# Reshaping a minibinder against PqqD

The surface covered by this binder is a patch of β-strands and adjoining loops, with a hydrophobic middle and charged edges. It belongs to coenzyme PQQ synthesis protein D (PqqD) from an unclassified Roseburia, and the sequence may represent one domain. Nothing was measured: all structures were modelled, and every effect on binding was a computational judgment of the modelled interface.

Target: MNTTKNYQLRQAAGEYWLIRMDQQRFVYEKPIMLNEVGAMIWQQYMQGQTEKGIAALLQQTYGIDDQEAYQDVQQFIRQLREQGII

Starting design: MSLSEKIYEKLKNIIEKYGMKIIASTVEPGLVVVKAIKSSGMIVKILSKFDEDEDEDEDEVPLYVLTIDKNGHKEYFLKNVKELENVVKELAKQ

The two are predicted to dock like this:
């Protein structure tokens, strides 16, 4: 929780990266590569969308099954919380 | 030349010195990312996030390196450009 506010999504060198953007000192925390779906979940979540709303968007955009999309969103968000990113 | 441009030049020189080709890059204040490929098909991704305001030493920046090849992937957490050169030199032997 204390460190999660400084991660930002960047598209760099053809990849999506979650990067800690702490400006007060060097940060040696591993950047996190995301695929397109992960990047979309991040962007929507940071815009305040609900996990169910994001899952509906994934179904609409990529044709992902309802149950799978919701599970994928929940797992993605849970992993980010466990890593302290959000 | 900005700090990020100096860092990029050093990464580029090292990558090309050991026979790899840069296929994508991004150079921004506080962030340099390079993706390179070796003739064997190995992909090498290098990311440096640094503080433009605190440190002007382009040789003493943290570097994250990810290599991807037929055997999987390896990650390196490097403290400076010299360590990067050592890693790239070893990767070039593969």
């Amino acid at each position: 929780m204390n460190t999660t506010k400084n991660y930002q999504l960047r598209q760099a060198a053809g990849e999506y990266w979650l990067i800690r953007m702490d400006q007060q000192r060097f940060v040696y925390e591993k950047p996190i590569m995301l695929n397109e779906v992960g990047a979309m979940i991040w962007q929507q979540y940071m815009q305040g969308q609900t996990e169910k709303g994001i899952a509906a968007l994934l179904q609409q955009t990529y044709g992902i099954d309802d149950q799978e999309a919701y599970q994928d969103v929940q797992q993605f968000i849970r992993q980010l919380r466990e890593q302290g990113i959000i | 030349m900005s700090l990020s441009e100096k860092i990029y030049e050093k990464l580029k020189n090292i990558i090309e010195k050991y026979g790899m080709k840069i296929i994508a890059s991004t150079v921004e204040p506080g962030l340099v990312v390079v993706k390179a490929i070796k003739s064997s098909g190995m992909i090498v991704k290098i990311l440096s996030k640094f503080d433009e305001d605190e440190d002007e030493d382009e040789d003493e920046v943290p570097l994250y390196v990810l290599t991807i090849d037929k055997n999987g992937h390896k990650e390196y957490f490097l403290k400076n450009v010299k360590e990067l050169e050592n890693v790239v030199k070893e990767l070039a032997k593969q």

The 94-residue binder laid its own strands across target A12, A13, W17, I19, P31 and M33, flanked by target R10, E15 and K30. Each mutant was built from and compared with the template, the best design up to that point. All changes were to the binder.

## S25G + V33L + F77W

In strand 2, V33 rested against target A12, A13 and W17. S25 grazed target A13, and F77 lay against target K30.

Predicted affinity decreased sharply, and no reliable pose emerged. Leucine may have crowded a snug site, or glycine may have loosened strand 1.

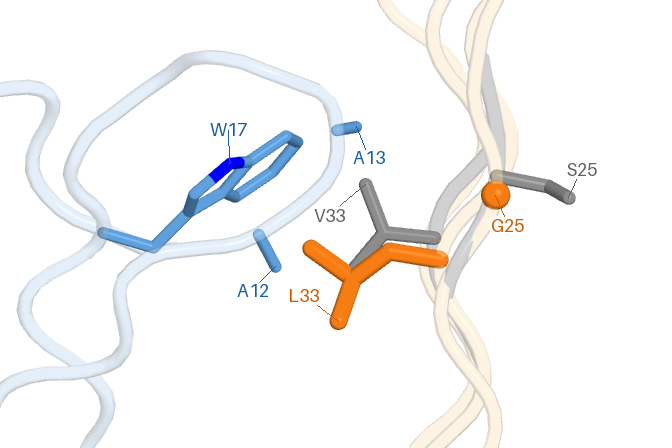
V33L and S25G near target A12, A13 and W17, with old side chains gray, new ones orange and target residues blue. The close-ups each come from a single predicted structure, whose polar contacts are dashed; the discussion ignores those that don't recur across predictions.

## T26I + K49E + F77V

T26 contacted target A12 and hydrogen-bonded to the A13 backbone. K49 lay along target I19 and M21, and F77 against target K30.

The calculation strongly disfavored this mutant and could not place it with confidence. Isoleucine lacks threonine's hydroxyl, a possible cost, but the three changes could not be separated.

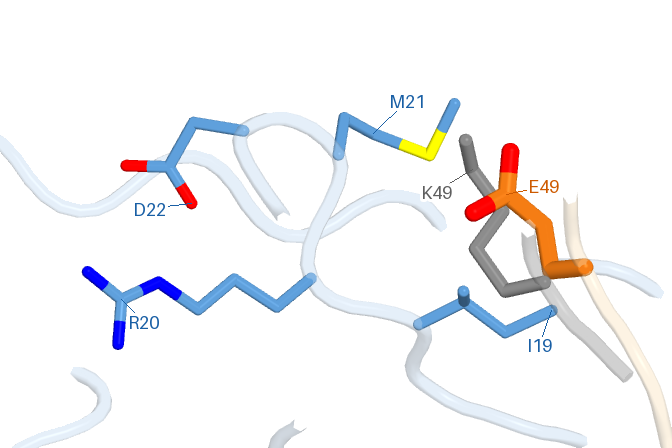
K49E near target I19, R20 and M21.

## L31M + K35N + K45F

L31 touched target R10 and I19. Both lysines formed salt bridges with target E15, and K45 also reached target M33.

Binding was predicted to be severely impaired, with no dependable pose. Removing both positive partners of target E15 was a plausible cause.

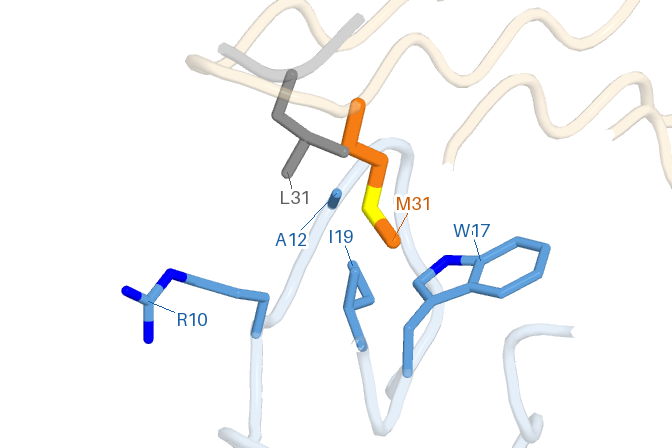
L31M overlaid on the template's pose, near target R10, W17 and I19.

## K35E + K45W + Y64L

K35 and K45 paired with target E15, while Y64 in strand 4 lay against target W17, K30 and P31.

A large reduction in affinity was expected, and the binder's placement became uncertain. Glutamate at 35 could repel target E15, and leucine would offer less surface than the tyrosine ring.

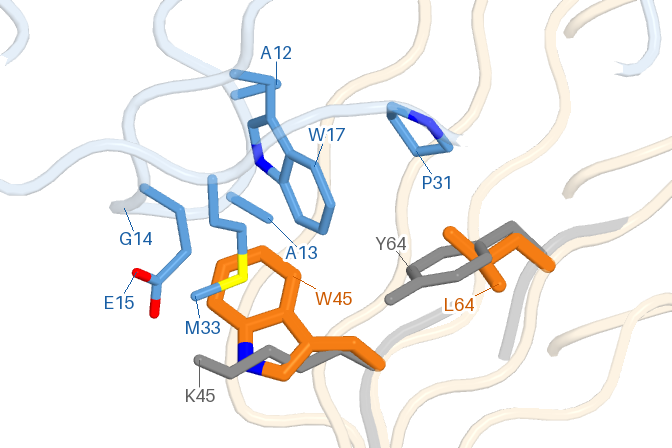
K45W and Y64L overlaid on the template's pose, near target E15, W17, P31 and M33.

## M20F + L31M + D51E

Loop residues M20 and D51 had no persistent target contacts. L31 sat against target R10 and I19.

The mutant was disfavored by the calculation. F20 and E51 made no lasting contacts, M31 only brushed target R10, A12 and I19, and binder K49 left target I19. Flexible methionine may have filled this spot less well than leucine.

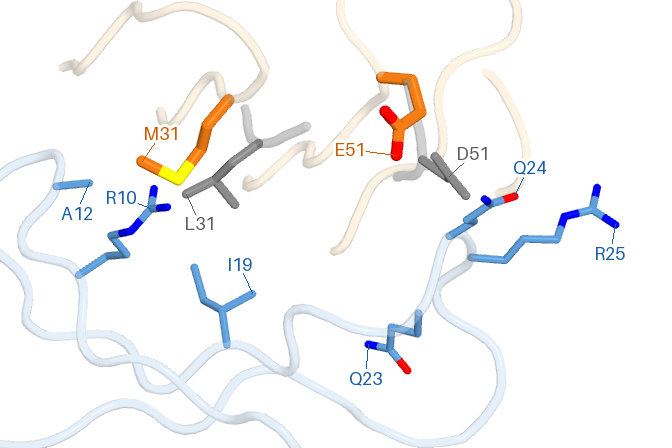
L31M and D51E with target R10, I19 and R25.

## E28Y + L66F + E75R

E28 lightly touched target R10, L66 contacted target M33, and E75 in strand 5 formed a salt bridge with target K30.

Predicted affinity decreased. Y28 hydrogen-bonded to the target Q11 backbone and F66 still met target M33, but R75 put positive charge beside target K30, and binder Y64 lost target W17. Repulsion and weaker central packing probably outweighed the new bond.

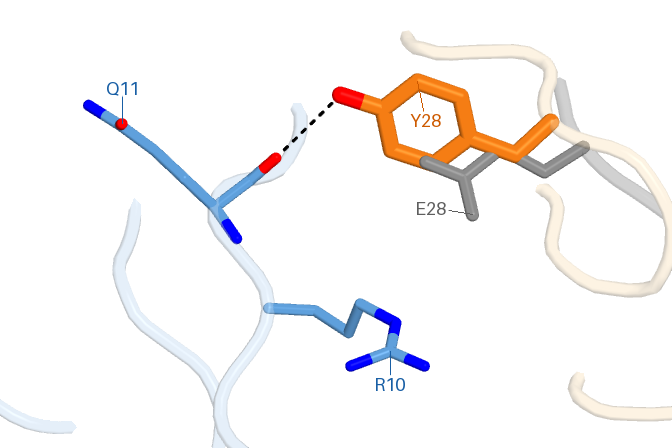
E28Y near target R10 and Q11.

## S25G + L31A + L47F

L47 in strand 3 nestled against target W17, I19 and P31. L31 contacted target R10 and I19, and S25 skimmed target A13.

These changes were predicted to impair binding greatly and gave no trustworthy pose. Shrinking one leucine while enlarging the other may have spoiled the fit around target I19.

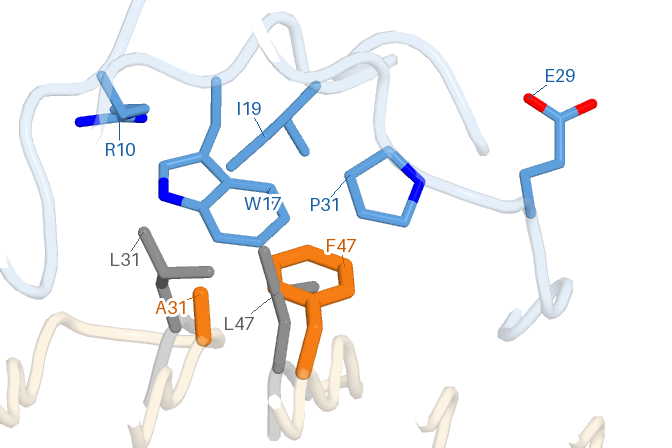
L47F and L31A near target R10, W17, I19 and P31.

## L31E + K35L + K49F

L31 and K49 both touched target I19, with L31 also reaching target R10 and K49 target M21. K35 paired with target E15.

Predicted affinity fell steeply, and the complex had no settled arrangement. Placing a carboxylate beside hydrophobic target I19 and removing a salt bridge could each have contributed.

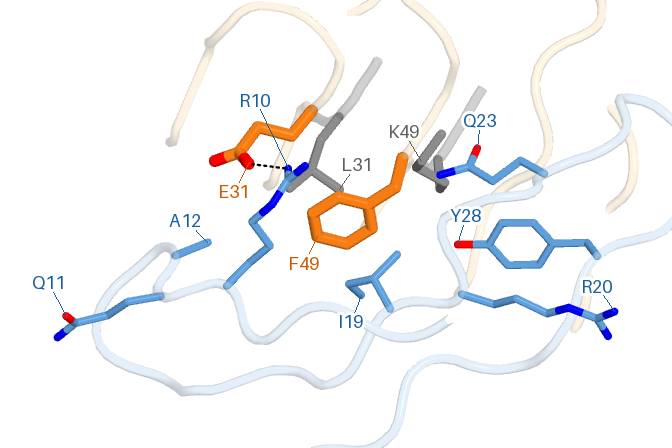
K49F and L31E near target R10, I19 and Y28.

## E28Y + V33L + K35R

V33 fitted against target A12, A13 and W17, K35 bridged to target E15, and E28 grazed target R10.

The mutant was heavily disfavored by the calculation, again without a reliable pose. Both mutants containing V33L had now behaved this way, suggesting limited room there, although neither tested it alone.

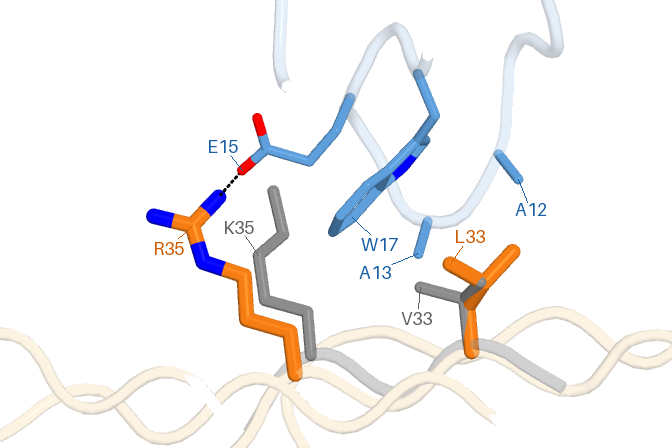
V33L and K35R near target A12, A13, E15 and W17.

## F50W + E54H + F77V

In a binder loop, F50 and E54 made glancing contact with target F26 and R25, respectively. F77 lay against target K30.

This combination was predicted to improve binding and became the template. V77 now contacted target Y28, W50 still only skimmed target F26, and H54 made no lasting contact. Binder D51 engaged target R25, while L31 and L47 lost target I19 and K49 moved from target M21 toward R10.

The smaller valine may have let strand 5 settle against target Y28. Its presence in T26I + K49E + F77V suggested that the other two changes had caused that earlier loss.

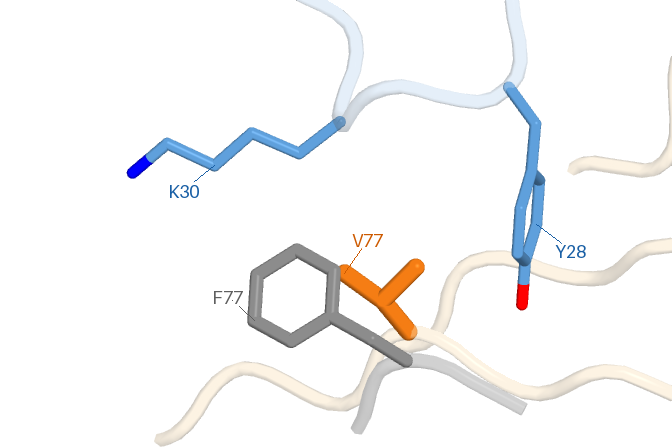
F77V near target Y28 and K30.

## E28A + K49E + L66I

In the new template, E28 formed a salt bridge with target R10. K49 touched target I19 and F26 but sat near the like charge of R10, and L66 brushed target M33.

The changes were expected to reduce affinity. E49 kept target I19 and hydrogen-bonded to target Q23, but A28 and I66 had no stable contacts, and binder D51 lost target R25 and F26. The lost salt bridges may have cost more than relieving the repulsion gained.

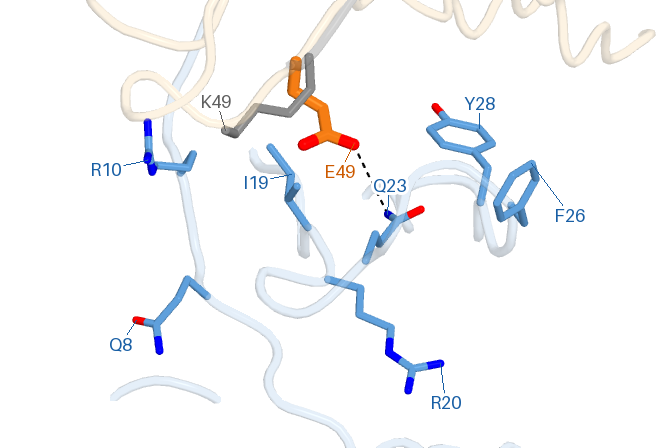
K49E near target R10, I19, Q23 and F26.

## S25R + E28R + K49R

S25 grazed target A13, E28 paired with target R10, and K49 lay on target I19 and F26.

Predicted affinity went down. R25 and R28 only skimmed target A13 and Q11, while R49 contacted target I19 and M21. Binder L31 and L47 regained target I19, but D51 released target R25 and F26. Giving up the acidic partner of target R10 again seemed a likely cost.

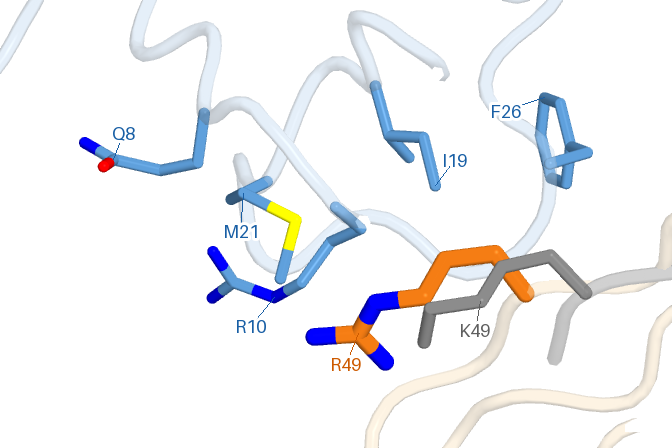
K49R near target R10, I19, M21 and F26.

## W50F + D51H + H54E

W50 brushed target F26, and H54 had no steady partner. D51 formed a salt bridge with target R25 and a hydrogen bond to the target F26 backbone.

Predicted affinity was essentially unchanged, and the template was kept. H51 hydrogen-bonded to the target Q23 backbone, F50 and E54 stayed free, and binder L31 and L47 regained target I19. Restoring positions 50 and 54 at no apparent cost pointed to V77 as the earlier benefit, although D51H could have compensated.

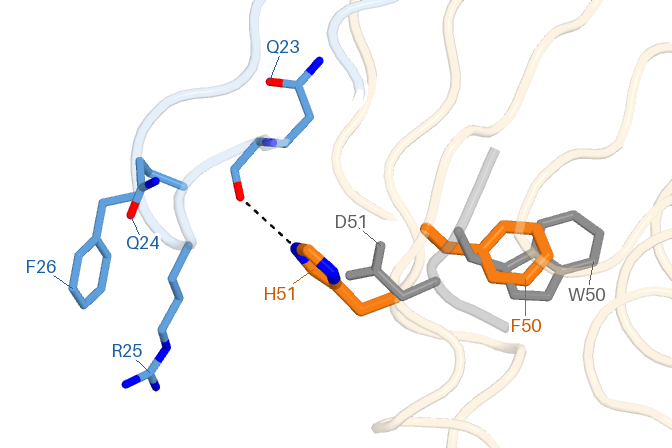
D51H and W50F near target Q23, R25 and F26.

## K35E + Y64L + L78R

K35 paired with target E15, Y64 covered target W17, K30 and P31, and the L78 backbone hydrogen-bonded to target Y28.

The calculation disfavored this mutant by a wide margin and found no convincing pose. K35E and Y64L had coincided with such a loss before, consistent with a need for the lysine, the ring or both.

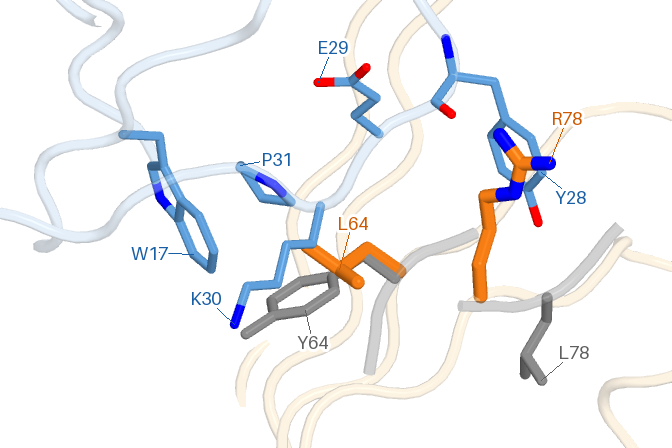
Y64L and L78R overlaid on the template's pose, near target W17, Y28, K30 and P31.

## K35R + L47F + L78D

K35 bridged to target E15, L47 touched target W17, and L78 made its backbone bond to target Y28.

Affinity was expected to drop substantially. The pose shifted: R35 bonded to the target A13 backbone in place of E15, F47 contacted target W17, I19 and P31, and D78 lost target Y28. The bulkier ring may have displaced the binder, so wider local contact need not have meant a better fit.

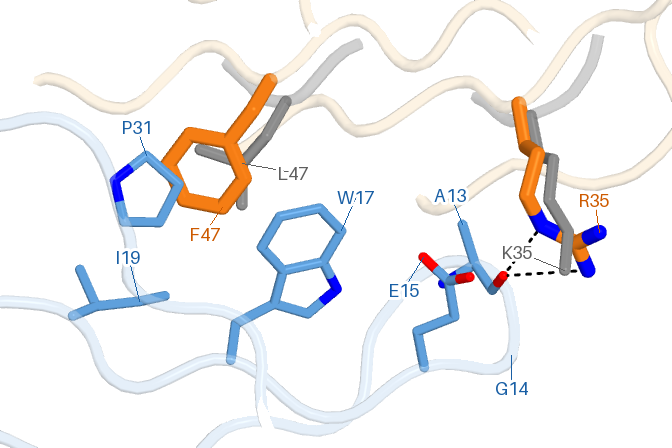
L47F and K35R near target A13, E15, W17 and I19.

## A24L + K45Y + K79R

A24 touched target A13. K45 formed a salt bridge with target E15 and contacted target M33, while loop residue K79 lay against target Y28 and bonded to it through the backbone.

Predicted affinity increased, making this the template. Y45 hydrogen-bonded to target E15 and rested against E15, W17 and M33. L24 stayed on target A13, and R79 had no persistent contact. Binder L31, K49 and L66 engaged target I19, M21 and M33, respectively, and K49 left target R10.

Tyrosine probably suited this boundary by combining a ring for the hydrophobic patch with a hydroxyl for the acid. The phenylalanine and tryptophan tried earlier lacked that hydroxyl, but were also accompanied by loss of K35.

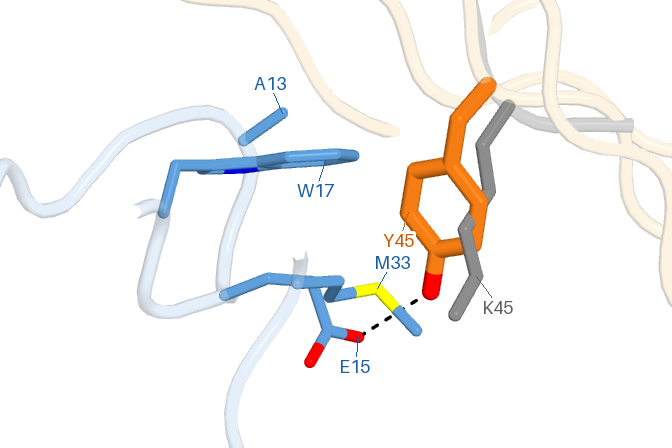
K45Y near target E15, W17 and M33.

## E28D + Y64F + E75R

E28 and E75 formed salt bridges with target R10 and K30, respectively. Y64 contacted target W17, K30 and P31.

Binding was predicted to be impaired. D28 lost its partner, perhaps being too short to reach. F64 kept target K30 and P31 but lost W17, and R75 again faced the like charge of target K30. Any of these could have contributed.

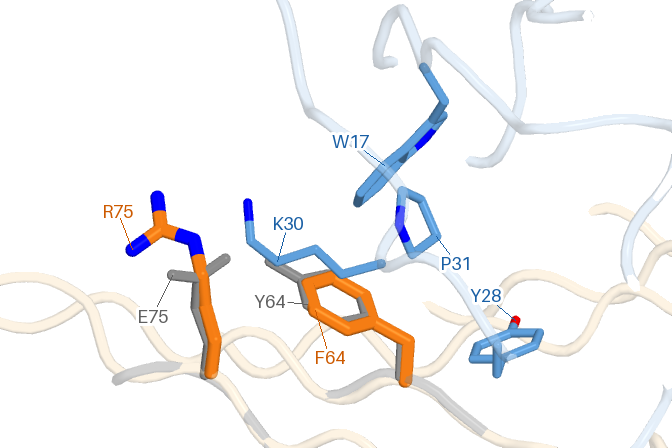
Y64F and E75R near target W17, K30 and P31.

## L24A + Y45K + K49V

L24 contacted target A13, Y45 spanned target E15, W17 and M33, and K49 lay along target I19 and M21.

The calculation disfavored this mutant. A24 and V49 kept the same partners, and K45 formed a salt bridge with target E15 while touching W17 and M33. Binder E75 no longer lay snugly against target K30. The similar contacts explained little; the outcome fitted a benefit from Y45 or L24, but K49V prevented a clean test.

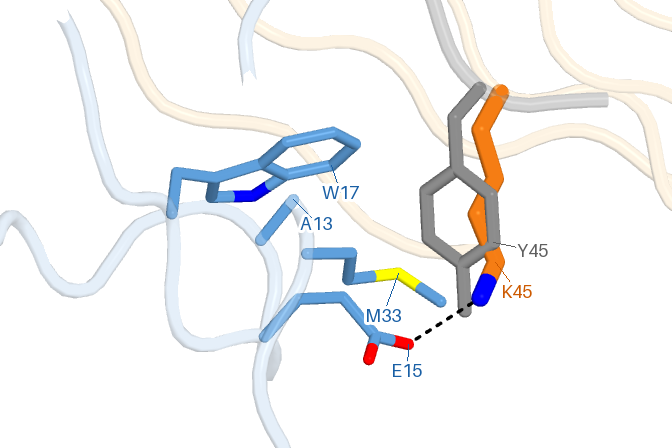
Y45K near target E15, W17 and M33.

## The resulting design

The best design overall was the A24L + K45Y + K79R mutant, which also carried F50W + E54H + F77V. It was favored over the start by the calculation, and its interface was modelled with confidence.

Final design: MSLSEKIYEKLKNIIEKYGMKIILSTVEPGLVVVKAIKSSGMIVYILSKWDEDHDEDEDEVPLYVLTIDKNGHKEYVLRNVKELENVVKELAKQ

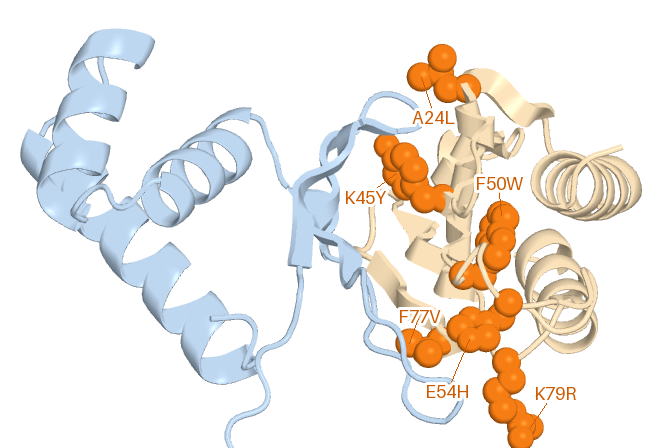
The whole final complex, with the target pale blue, the binder pale orange and side chains that differ from the start as orange spheres.

## What this target wants from a binder

The predictions favored a closely fitted hydrophobic center: binder V33 on target A12, A13 and W17, L31 and L47 around target I19, and Y64 across target W17, K30 and P31. Binder L24 and T26 covered target A13 and A12, with T26 also bonding to the A13 backbone. Small, nonpolar V77 suited target Y28, L66 met target M33, and the long chain of K49 lay over target I19 and M21.

At the edges, they favored glutamates at binder positions 28 and 75 opposite target R10 and K30, and tyrosine at 45 where target E15 met the hydrophobic patch. Lysine at 35 also appeared worth keeping: every mutant replacing it was strongly disfavored, although its salt bridge was not among the final design's firm contacts.

The predictions argued against extra bulk at binder 33 or 47, replacing L31 or Y64, and positive charge at 28 or 75. Because changes always came in groups, these preferences remained inferences about individual positions.